# Interface swaps in a minibinder against a Kingella zonular occludens toxin domain-containing protein

The target was the zonular occludens toxin domain-containing protein of Kingella sp. SNUBH-2017, possibly a single domain of it.

Target sequence: MISLITGLPGSGKTNLLVHELMTRDDLKNRPLFVDGIPDLKIPTMEIPEGESMMTWHKWAPNGAVFVIGKAQRIFPFRKYGDSPECINELSFHTHKGICIFVITEHPSLIDANLRAFVGEHRHMDKTMLGSIFGFSK

Starting binder sequence: SDEELYRKLRDENALVYDDNTGQVVAFKDGLYWFAASDGQYTFIIAFKTKEAVLEYLKEIGLEKIYRRAKKVLNQ

In silico complex, binder last:
């Protein structure tokens, strides 16, 4: 399952993620791998040497939980070309019990095929009225 | 509409445009803009200074457009 968390910096995306990991029974005691969230204060496993989130489909243990912060870094939207193999493999690996949290500023920034697998979307809105920050559709 | 604003930023006010990602950095109405569109969804955000938009792009990890925008804005 893909869980998408969106919002501007400082909107509480990481706090929501941590709350979900600490409170949901279906996420407890699972191998946890995190990329792109500096200073995260919960225990995580290290990605194997020579691997990355781009290769998760080759090394992921059954029942793993993946967290991808600033997901546009590695899975950006692209008008041309195919999605990375690890995204295309999502349809073949659903039976592995894998959960992936995708954290980004906005859905328009991430790979369209990755978005097609999203089963849950949470948007964090902390923008103050009167600010000229952020338009979202 | 957001899509109309995106098109103006892209076509009339762009300092940097990446056709493959739909990402734009622009200067319009005294503000520095970052915008992105995938043809279906549109994201637009504005900043008061060039330093603010550059810091934002670096923070959210958009290295390619960050480096291009940095060159243009720091001439």
């Amino acid at each position: 399952m893909i869980s998408l968390i969106t919002g501007l910096p400082g909107s509480g995306k990481t706090n929501l993620l941590v709350h979900e990991l600490m409170t949901r029974d279906d996420l407890k005691n699972r191998p946890l791998f995190v990329d792109g969230i500096p200073d995260l204060k919960i225990p995580t496993m290290e990605i194997p040497e020579g691997e990355s989130m781009m290769t998760w489909h080759k090394w992921a243990p059954n029942g793993a939980v993946f967290v991808i912060g600033k997901a546009q870094r590695i899975f950006p939207f692209r008008k041309y070309g195919d999605s990375p193999e690890c995204i295309n493999e999502l349809s073949f690996h659903t039976h592995k019990g894998i959960c992936i949290f995708v954290i980004t500023e906005h859905p328009s920034l991430i790979d369209a095929n990755l978005r097609a697998f999203v089963g849950e979307h949470r948007h964090m809105d902390k923008t103050m009225l009167g600010s000229i920050f952020g338009f979202s559709k | 509409s957001d899509e109309e604003l995106y098109r103006k930023l892209r076509d009339e006010n762009a300092l940097v445009y990446d056709d493959n990602t739909g990402q734009v950095v622009a200067f319009k109405d005294g503000l520095y803009w970052f915008a992105a569109s995938d043809g279906q969804y549109t994201f637009i955000i504005a900043f008061k200074t060039k330093e603010a938009v550059l810091e934002y792009l670096k923070e959210i990890g958009l290295e390619k457009i960050y480096r291009r925008a940095k060159k243009v804005l720091n001439q």

All structures and outcomes below reflect how a predictive model saw the interface, and none was measured in a laboratory.

## The binder's loops, fourth strand and second helix

Candidate 1 combined D19E, N20E and F43L. In a binder loop, Asp19 had formed a salt bridge with target Lys79 and a hydrogen bond to Tyr80, while Asn20 bonded to the backbone of both. Phe43, on the binder's fourth strand, had rested against target Leu8 and His106. The calculation disfavored the set. Binder Glu19 only grazed target Lys79, Glu20 lost target Tyr80, and Leu43 met target His106 and Leu109. The longer glutamates probably overshot the loop's closely spaced partners.

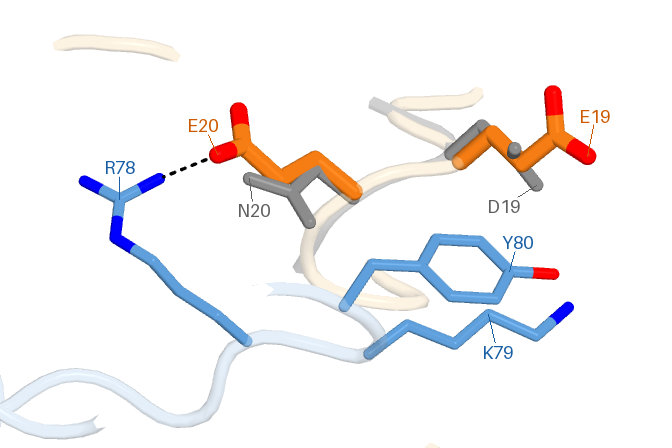
The N20E and D19E swaps near target Arg78, Lys79 and Tyr80, with old side chains gray, new ones orange and target residues blue. Dashes in these pictures mark polar contacts in a single prediction; the text goes by what most predictions agree on, which may be fewer bonds.

Candidate 2 paired F47Y, at a fourth-strand position without steady target contact, with I60W in the second helix. Binder Ile60 had packed against target Glu105 and made a backbone hydrogen bond to Gln72. The pair was computed to be strongly unfavorable. No reliable binding arrangement emerged, perhaps because tryptophan was too bulky for the site.

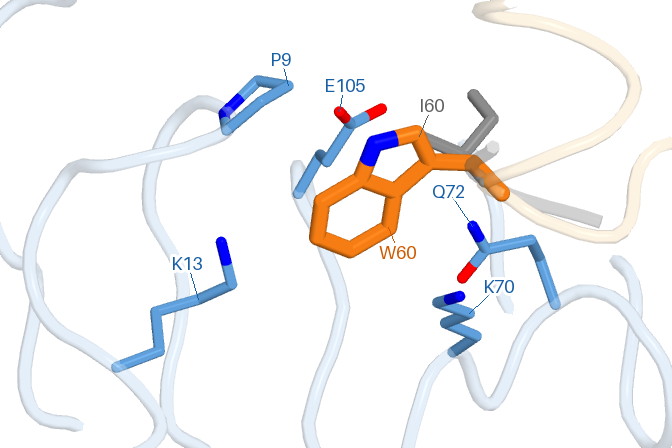
The I60W swap among target Pro9, Lys13, Lys70, Gln72 and Glu105.

Candidate 3 carried I45K and E59G. Binder Ile45, on the fourth strand, had touched target Leu8, and Glu59, in the second helix, had made a backbone hydrogen bond to target Lys70. The calculation was essentially indifferent, so the starting design was retained. Binder Gly59 kept that bond, which needed no side chain. Lys45 had no steady partner and its neighbor Ile44 lost target Phe135, but new packing against target Arg78 and Arg115 may have compensated.

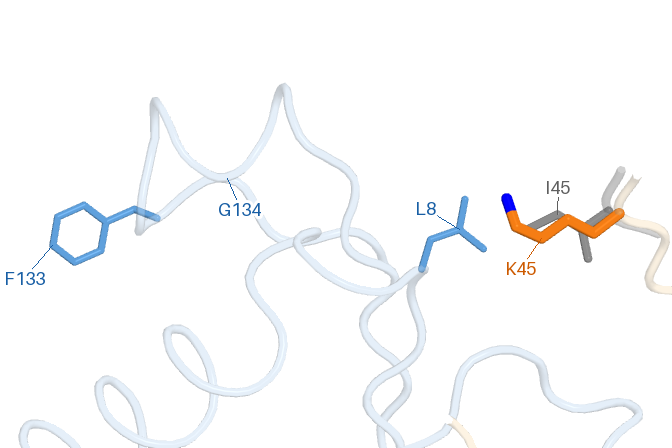
The I45K swap near target Leu8, Phe133 and Gly134.

Candidate 4 introduced F43H, replacing the ring that lay against target Leu8 and His106, and V72I, at a third-helix position without steady contact. It was favored by the calculation and became the best design so far. Binder His43 packed against target His106 and Leu109, and binder Tyr41 gained target Ser108, although the contacts with target Phe135 disappeared. Since binder Ile72 stayed off the interface, a polar ring suiting this partly polar patch was a plausible explanation, though neither swap was tested alone.

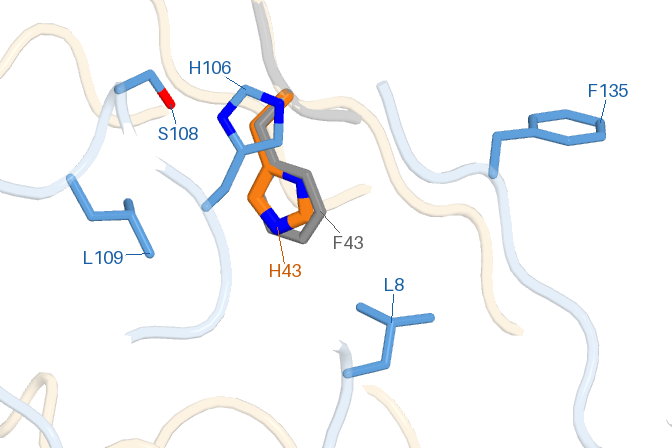
The F43H swap among target Leu8, His106, Ser108, Leu109 and Phe135.

Candidate 5 made H43I and E59R. Binder His43 had contacted target His106 and Leu109, and Glu59 had contacted target Pro9 and Lys70. Together the swaps were expected to hurt considerably. Arg59 preserved its predecessor's contacts, whereas Ile43 traded target Leu109 for Ser136. A branched side chain may have been a poor substitute for the flat ring, though the charge reversal could also have mattered.

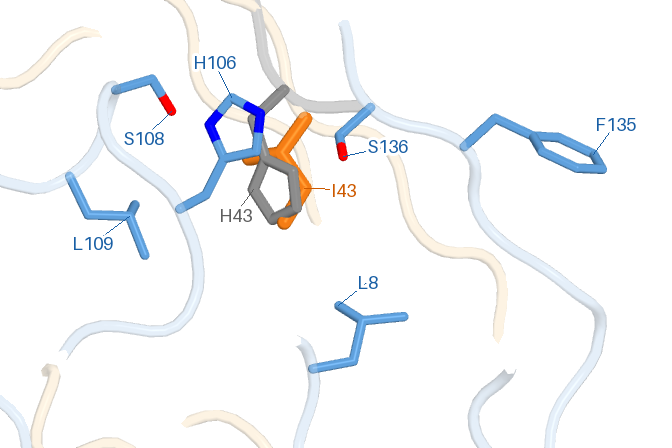
The H43I swap with target residues including His106, Leu109 and Ser136.

Candidate 6 replaced the same histidine through H43T and added Y56H, where the second-helix tyrosine had leaned on target Pro9. This was computed to be unfavorable. Binder His56 still met that proline, but Thr43 reached only target His106, suggesting that threonine was too short to span the patch.

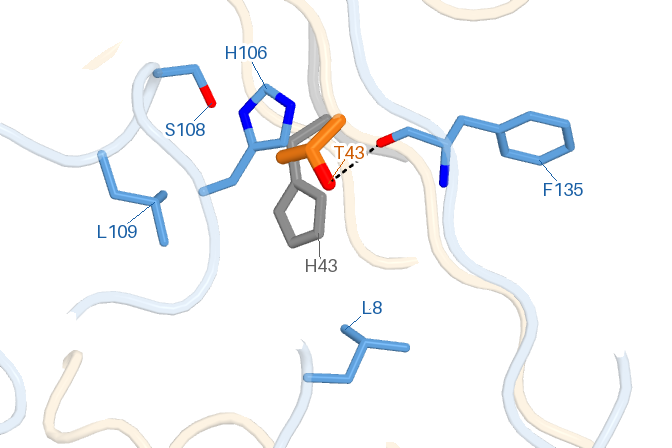
The H43T swap with target residues including His106, Ser108 and Leu109.

## The binder's third strand and adjoining loop

Candidate 7 combined Q23N, D38N and G61A. Binder Asp38, in a loop, had formed a salt bridge with target Arg115 and packed against Phe77 and Ser108. Binder Gln23 and Gly61 had only brushed target Leu109 and Arg73, respectively. The calculation strongly disfavored the combination. Asn38 retained only target Phe77, while Ala61 added packing against target Lys70 and Arg73. Asparagine resembles aspartate in shape but lacks its charge, so the missing salt bridge was a likely cost.

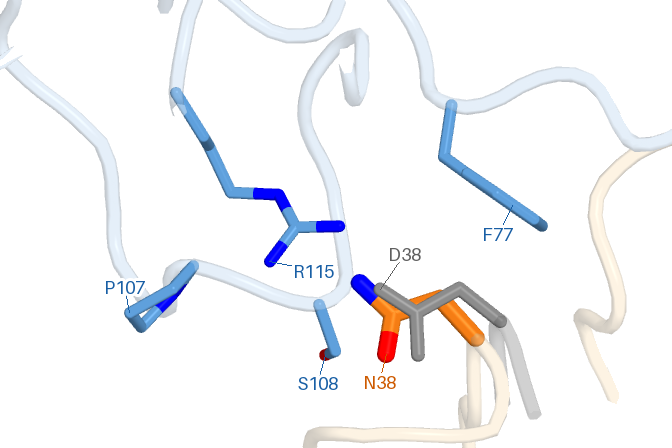
The D38N swap near target Phe77, Pro107, Ser108 and Arg115.

Candidate 8 joined L31V, at a position with no steady partner, to S37T, where the third-strand serine had lightly touched target Phe77. The swaps were expected neither to help nor to hurt and were not kept. Binder Val31 stayed clear of the target and Thr37 merely skimmed target Phe77 and Ser108, consistent with mild changes at the periphery.

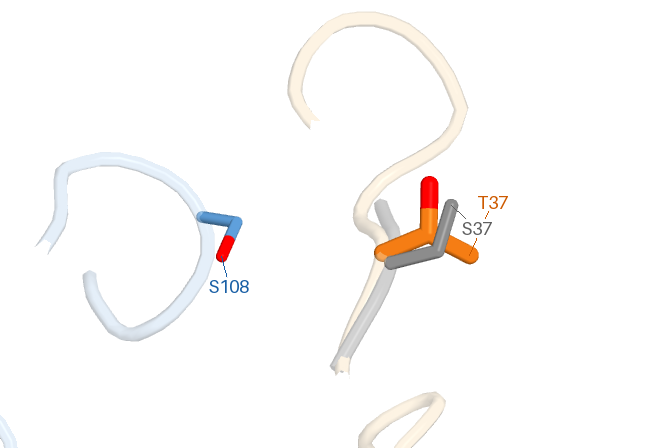
The S37T swap beside target Ser108.

Candidate 9 altered the third strand with A36M and S37A. Binder Ala36 had been in faint contact with target Ser108 and Leu109, as had Ser37 with target Phe77. The result was computed to be highly unfavorable. Met36 packed against target Ser108 and Leu109, but binder Tyr41 and Phe34 lost their respective holds on those residues, and Ala37 had no steady contact. Methionine may have crowded out useful neighbors, and losing the serine hydroxyl may also have been costly.

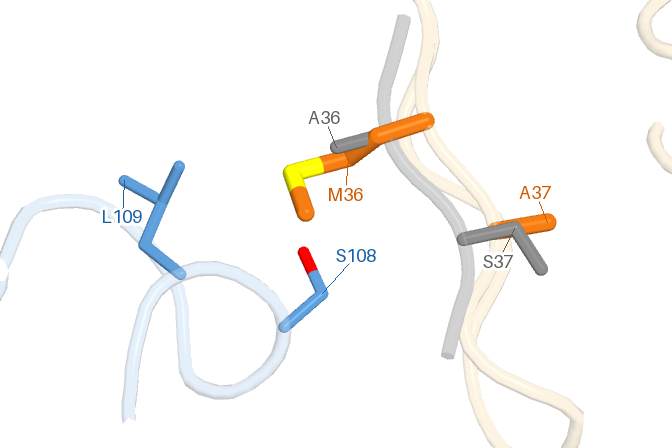
The A36M and S37A swaps beside target Ser108 and Leu109.

## The target's Arg78–Tyr80 loop and the binder's sheet

Candidate 10 carried N20D, I44A and K48P. Binder Asn20 had packed against target Arg78 and Tyr80 and bonded to the backbone of Lys79 and Tyr80. Binder Ile44 had grazed target Phe135, and Lys48 had lacked a steady partner. The set was expected to help and became the best design so far. Asp20 kept most of the loop contacts and added a salt bridge with target Arg78, while binder Tyr17 gained a hydrogen bond to target Lys79. A short acid plausibly suited this basic loop, although binder Ala44 and Pro48, both off the interface, could have contributed indirectly.

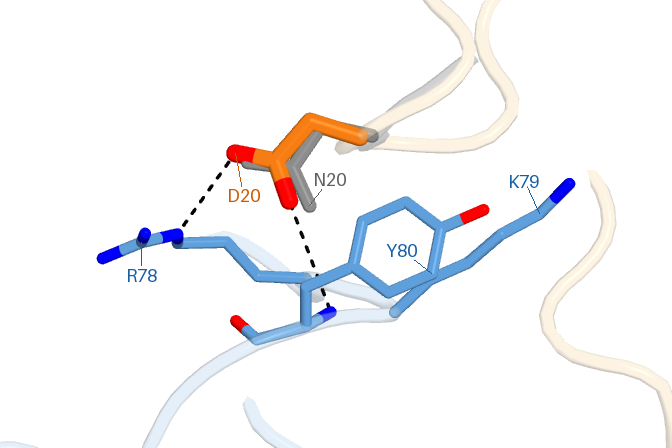
The N20D swap near target Arg78, Lys79 and Tyr80.

Candidate 11 reversed that swap with D20N and added T21P, where the threonine had brushed target Phe77 and Arg78. It was heavily disfavored by the calculation. Binder Asn20 lacked both the salt bridge to target Arg78 and the backbone-to-backbone bond with Lys79. Asparagine had supported the latter bond before, so the rigid proline may have distorted the loop.

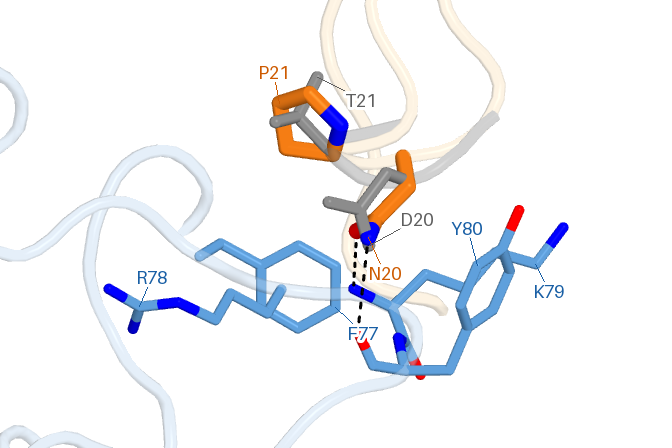
The D20N and T21P swaps along target Phe77, Arg78, Lys79 and Tyr80.

Candidate 12 combined S37T, Y41F and L62S. Binder Ser37 had skimmed target Phe77 and Ser108. Of the two binder loop residues, Tyr41 had covered target Pro107, Ser108 and Arg115, and Leu62 had rested on target Gln72. The swaps were expected to hurt substantially. Thr37 and Phe41 kept the same partners, but Ser62 disengaged. With S37T tolerated earlier, the lost leucine packing or the missing tyrosine hydroxyl seemed the likelier cause.

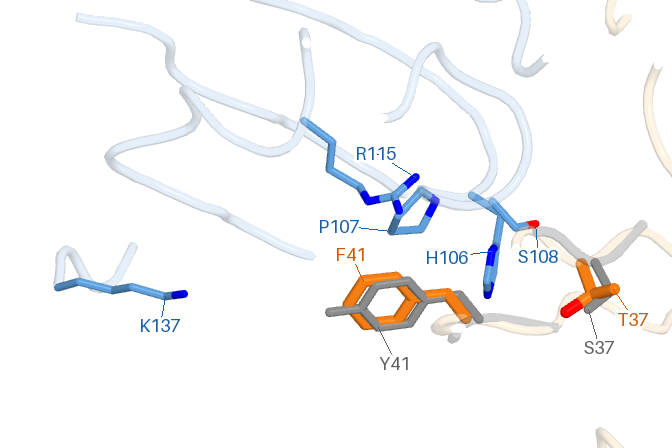
The Y41F and S37T swaps with target residues including Pro107, Ser108 and Arg115.

Candidate 13 introduced L31N and, on the fourth strand, A46P. Neither old residue had touched the target steadily. The pair was computed to be favorable and was carried forward as the best design so far. The new residues also lacked steady contacts, so direct interactions did not explain the gain. Elsewhere, binder His43 formed hydrogen bonds to target His106 and Ser108, and Asp20 added one to the backbone of target Lys79, while binder Tyr17, Thr42 and Ile45 lost contacts. The sheet may have settled differently.

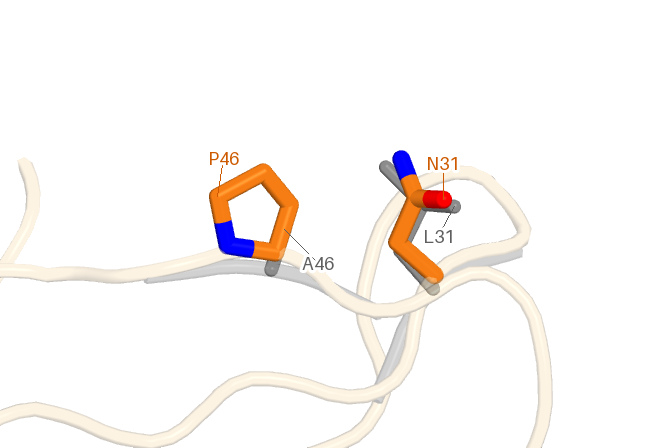
The A46P and L31N swaps, with no target residue near enough to be drawn.

## The binder's acidic loops and the patch around target Leu109

Candidate 14 made D20Q and D38K. Binder Asp20 had held target Arg78, Lys79 and Tyr80, and Asp38 had engaged target Phe77 and Arg115. The calculation strongly disfavored the pair and could not place the binder reliably. Removing two acids that faced basic residues, and setting a lysine opposite an arginine, probably spoiled the charge complementarity.

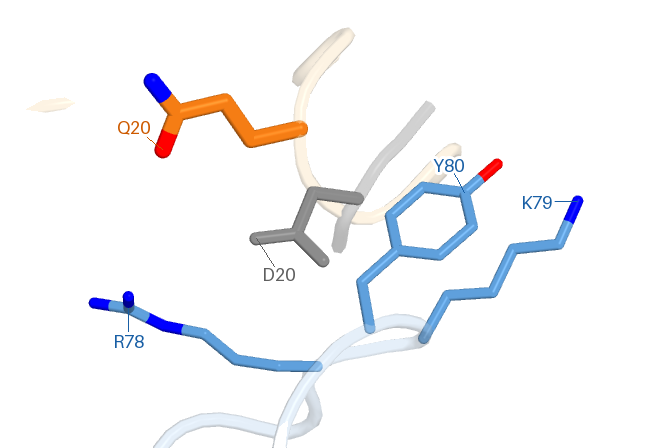
The D20Q variant overlaid on the earlier design's pose, near target Arg78, Lys79 and Tyr80.

Candidate 15 paired D19M with F34V. Binder Asp19 had bonded to target Lys79 and Tyr80, and Phe34, on the third strand, had packed against target Leu109. These swaps were computed to be very unfavorable. Met19 only grazed target Lys79, its neighbor Asp20 lost target Tyr80, and Val34 had no steady partner. The loss of charge at one site and of hydrophobic reach at the other could each have contributed.

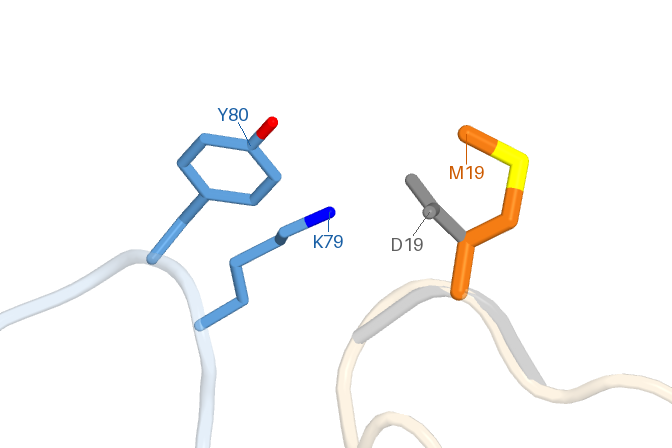
The D19M swap beside target Lys79 and Tyr80.

Candidate 16 carried D38F and L62S, replacing the acid paired with target Arg115 and the leucine resting on target Gln72. It was expected to hurt greatly. No dependable complex was predicted, so the cause remained uncertain, but phenylalanine could not supply the salt bridge, and serine had already failed to replace the leucine's packing.

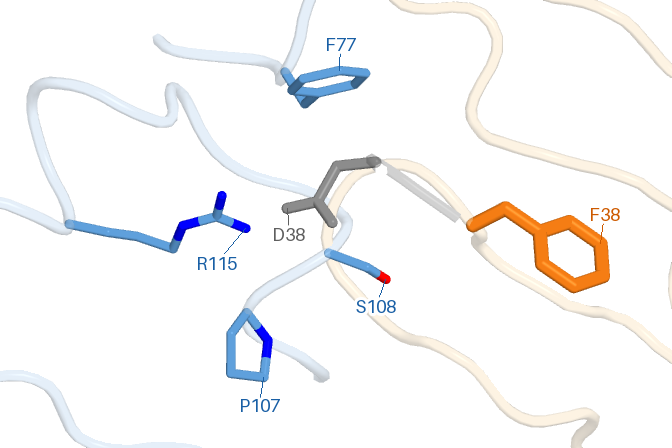
The D38F variant overlaid on the earlier design's pose, near target Phe77, Pro107, Ser108 and Arg115.

Candidate 17 combined F34L and S37A. Binder Phe34 had lain against target Leu109, and Ser37 had lightly touched target Phe77 and Ser108. The calculation disfavored it by a wide margin. Leu34, like valine before it, made no steady contact, which suggested that the site needed the ring's reach. Ala37 still brushed target Phe77, but this swap had also appeared in candidate 9 and could have shared the cost.

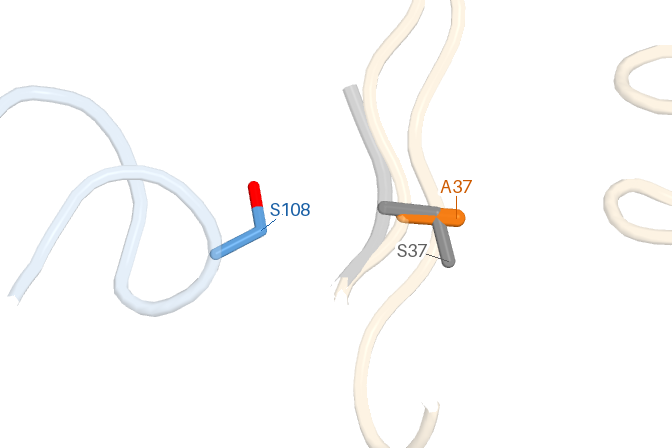
The S37A swap beside target Ser108.

Candidate 18 made D19E and H43T. Binder Asp19 had engaged target Lys79 and Tyr80, while His43 had bonded to target His106 and Ser108 and packed against Leu109. The pair was computed to be markedly unfavorable. Glu19 barely reached either partner, and Thr43 kept only packing against target His106. Both changes echoed earlier candidates, suggesting that charge or polarity was insufficient without a matching shape.

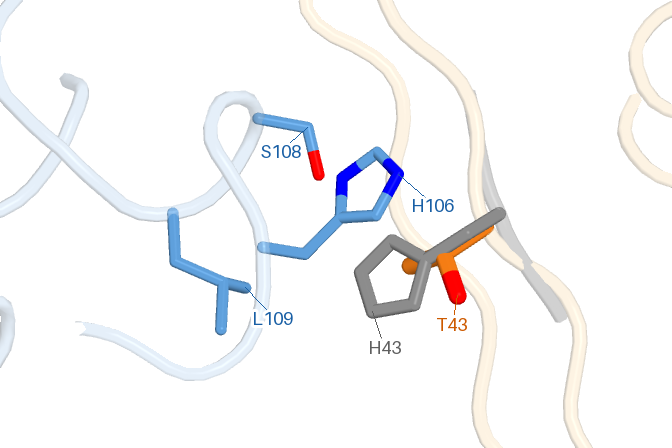
The H43T swap near target His106, Ser108 and Leu109.

## The interface as a whole

The best design overall was candidate 13, carrying N20D, L31N, F43H, I44A, A46P, K48P and V72I. The calculation strongly favored it over the start and predicted its interface with confidence.

Final binder sequence: SDEELYRKLRDENALVYDDDTGQVVAFKDGNYWFAASDGQYTHAIPFPTKEAVLEYLKEIGLEKIYRRAKKILNQ

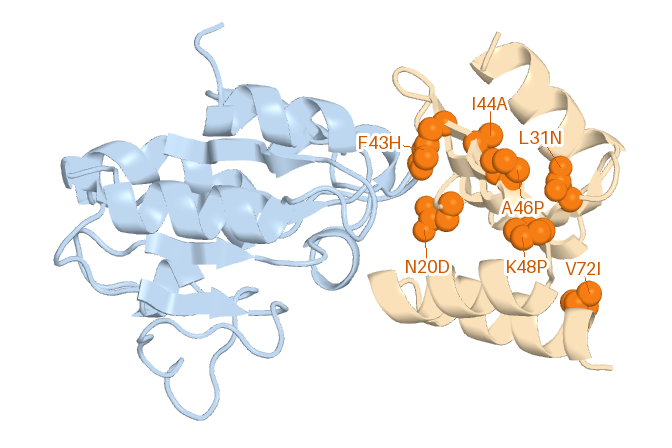
The final complex, with the target pale blue, the binder pale orange and side chains that differ from the start as orange spheres.

Because swaps always came in groups, the preferences at single positions remained inferences. The predictions favored short acids facing the target's basic residues: binder Asp19 and Asp20 at the target's Arg78–Tyr80 loop, and binder Asp38 opposite target Arg115. In the final design, Asp20 engaged through hydrogen bonds and packing, without its earlier salt bridge. Across target His106 to Leu109, the predictions favored rings, namely binder Phe34 and Tyr41 for packing and His43 for both packing and hydrogen bonding. Binder Tyr56, Ile60 and Leu62 supplied further packing against target Pro9, Glu105 and Gln72, respectively, whereas contacts with target Leu8 and Phe135 appeared dispensable.

The predictions disfavored candidates that lengthened, neutralized or reversed the binder's three key aspartates, removed the ring at binder position 34 or 43, or shortened Leu62 to serine. They also went against candidates with added bulk at binder position 36 or 60, alanine at 37, or proline at 21.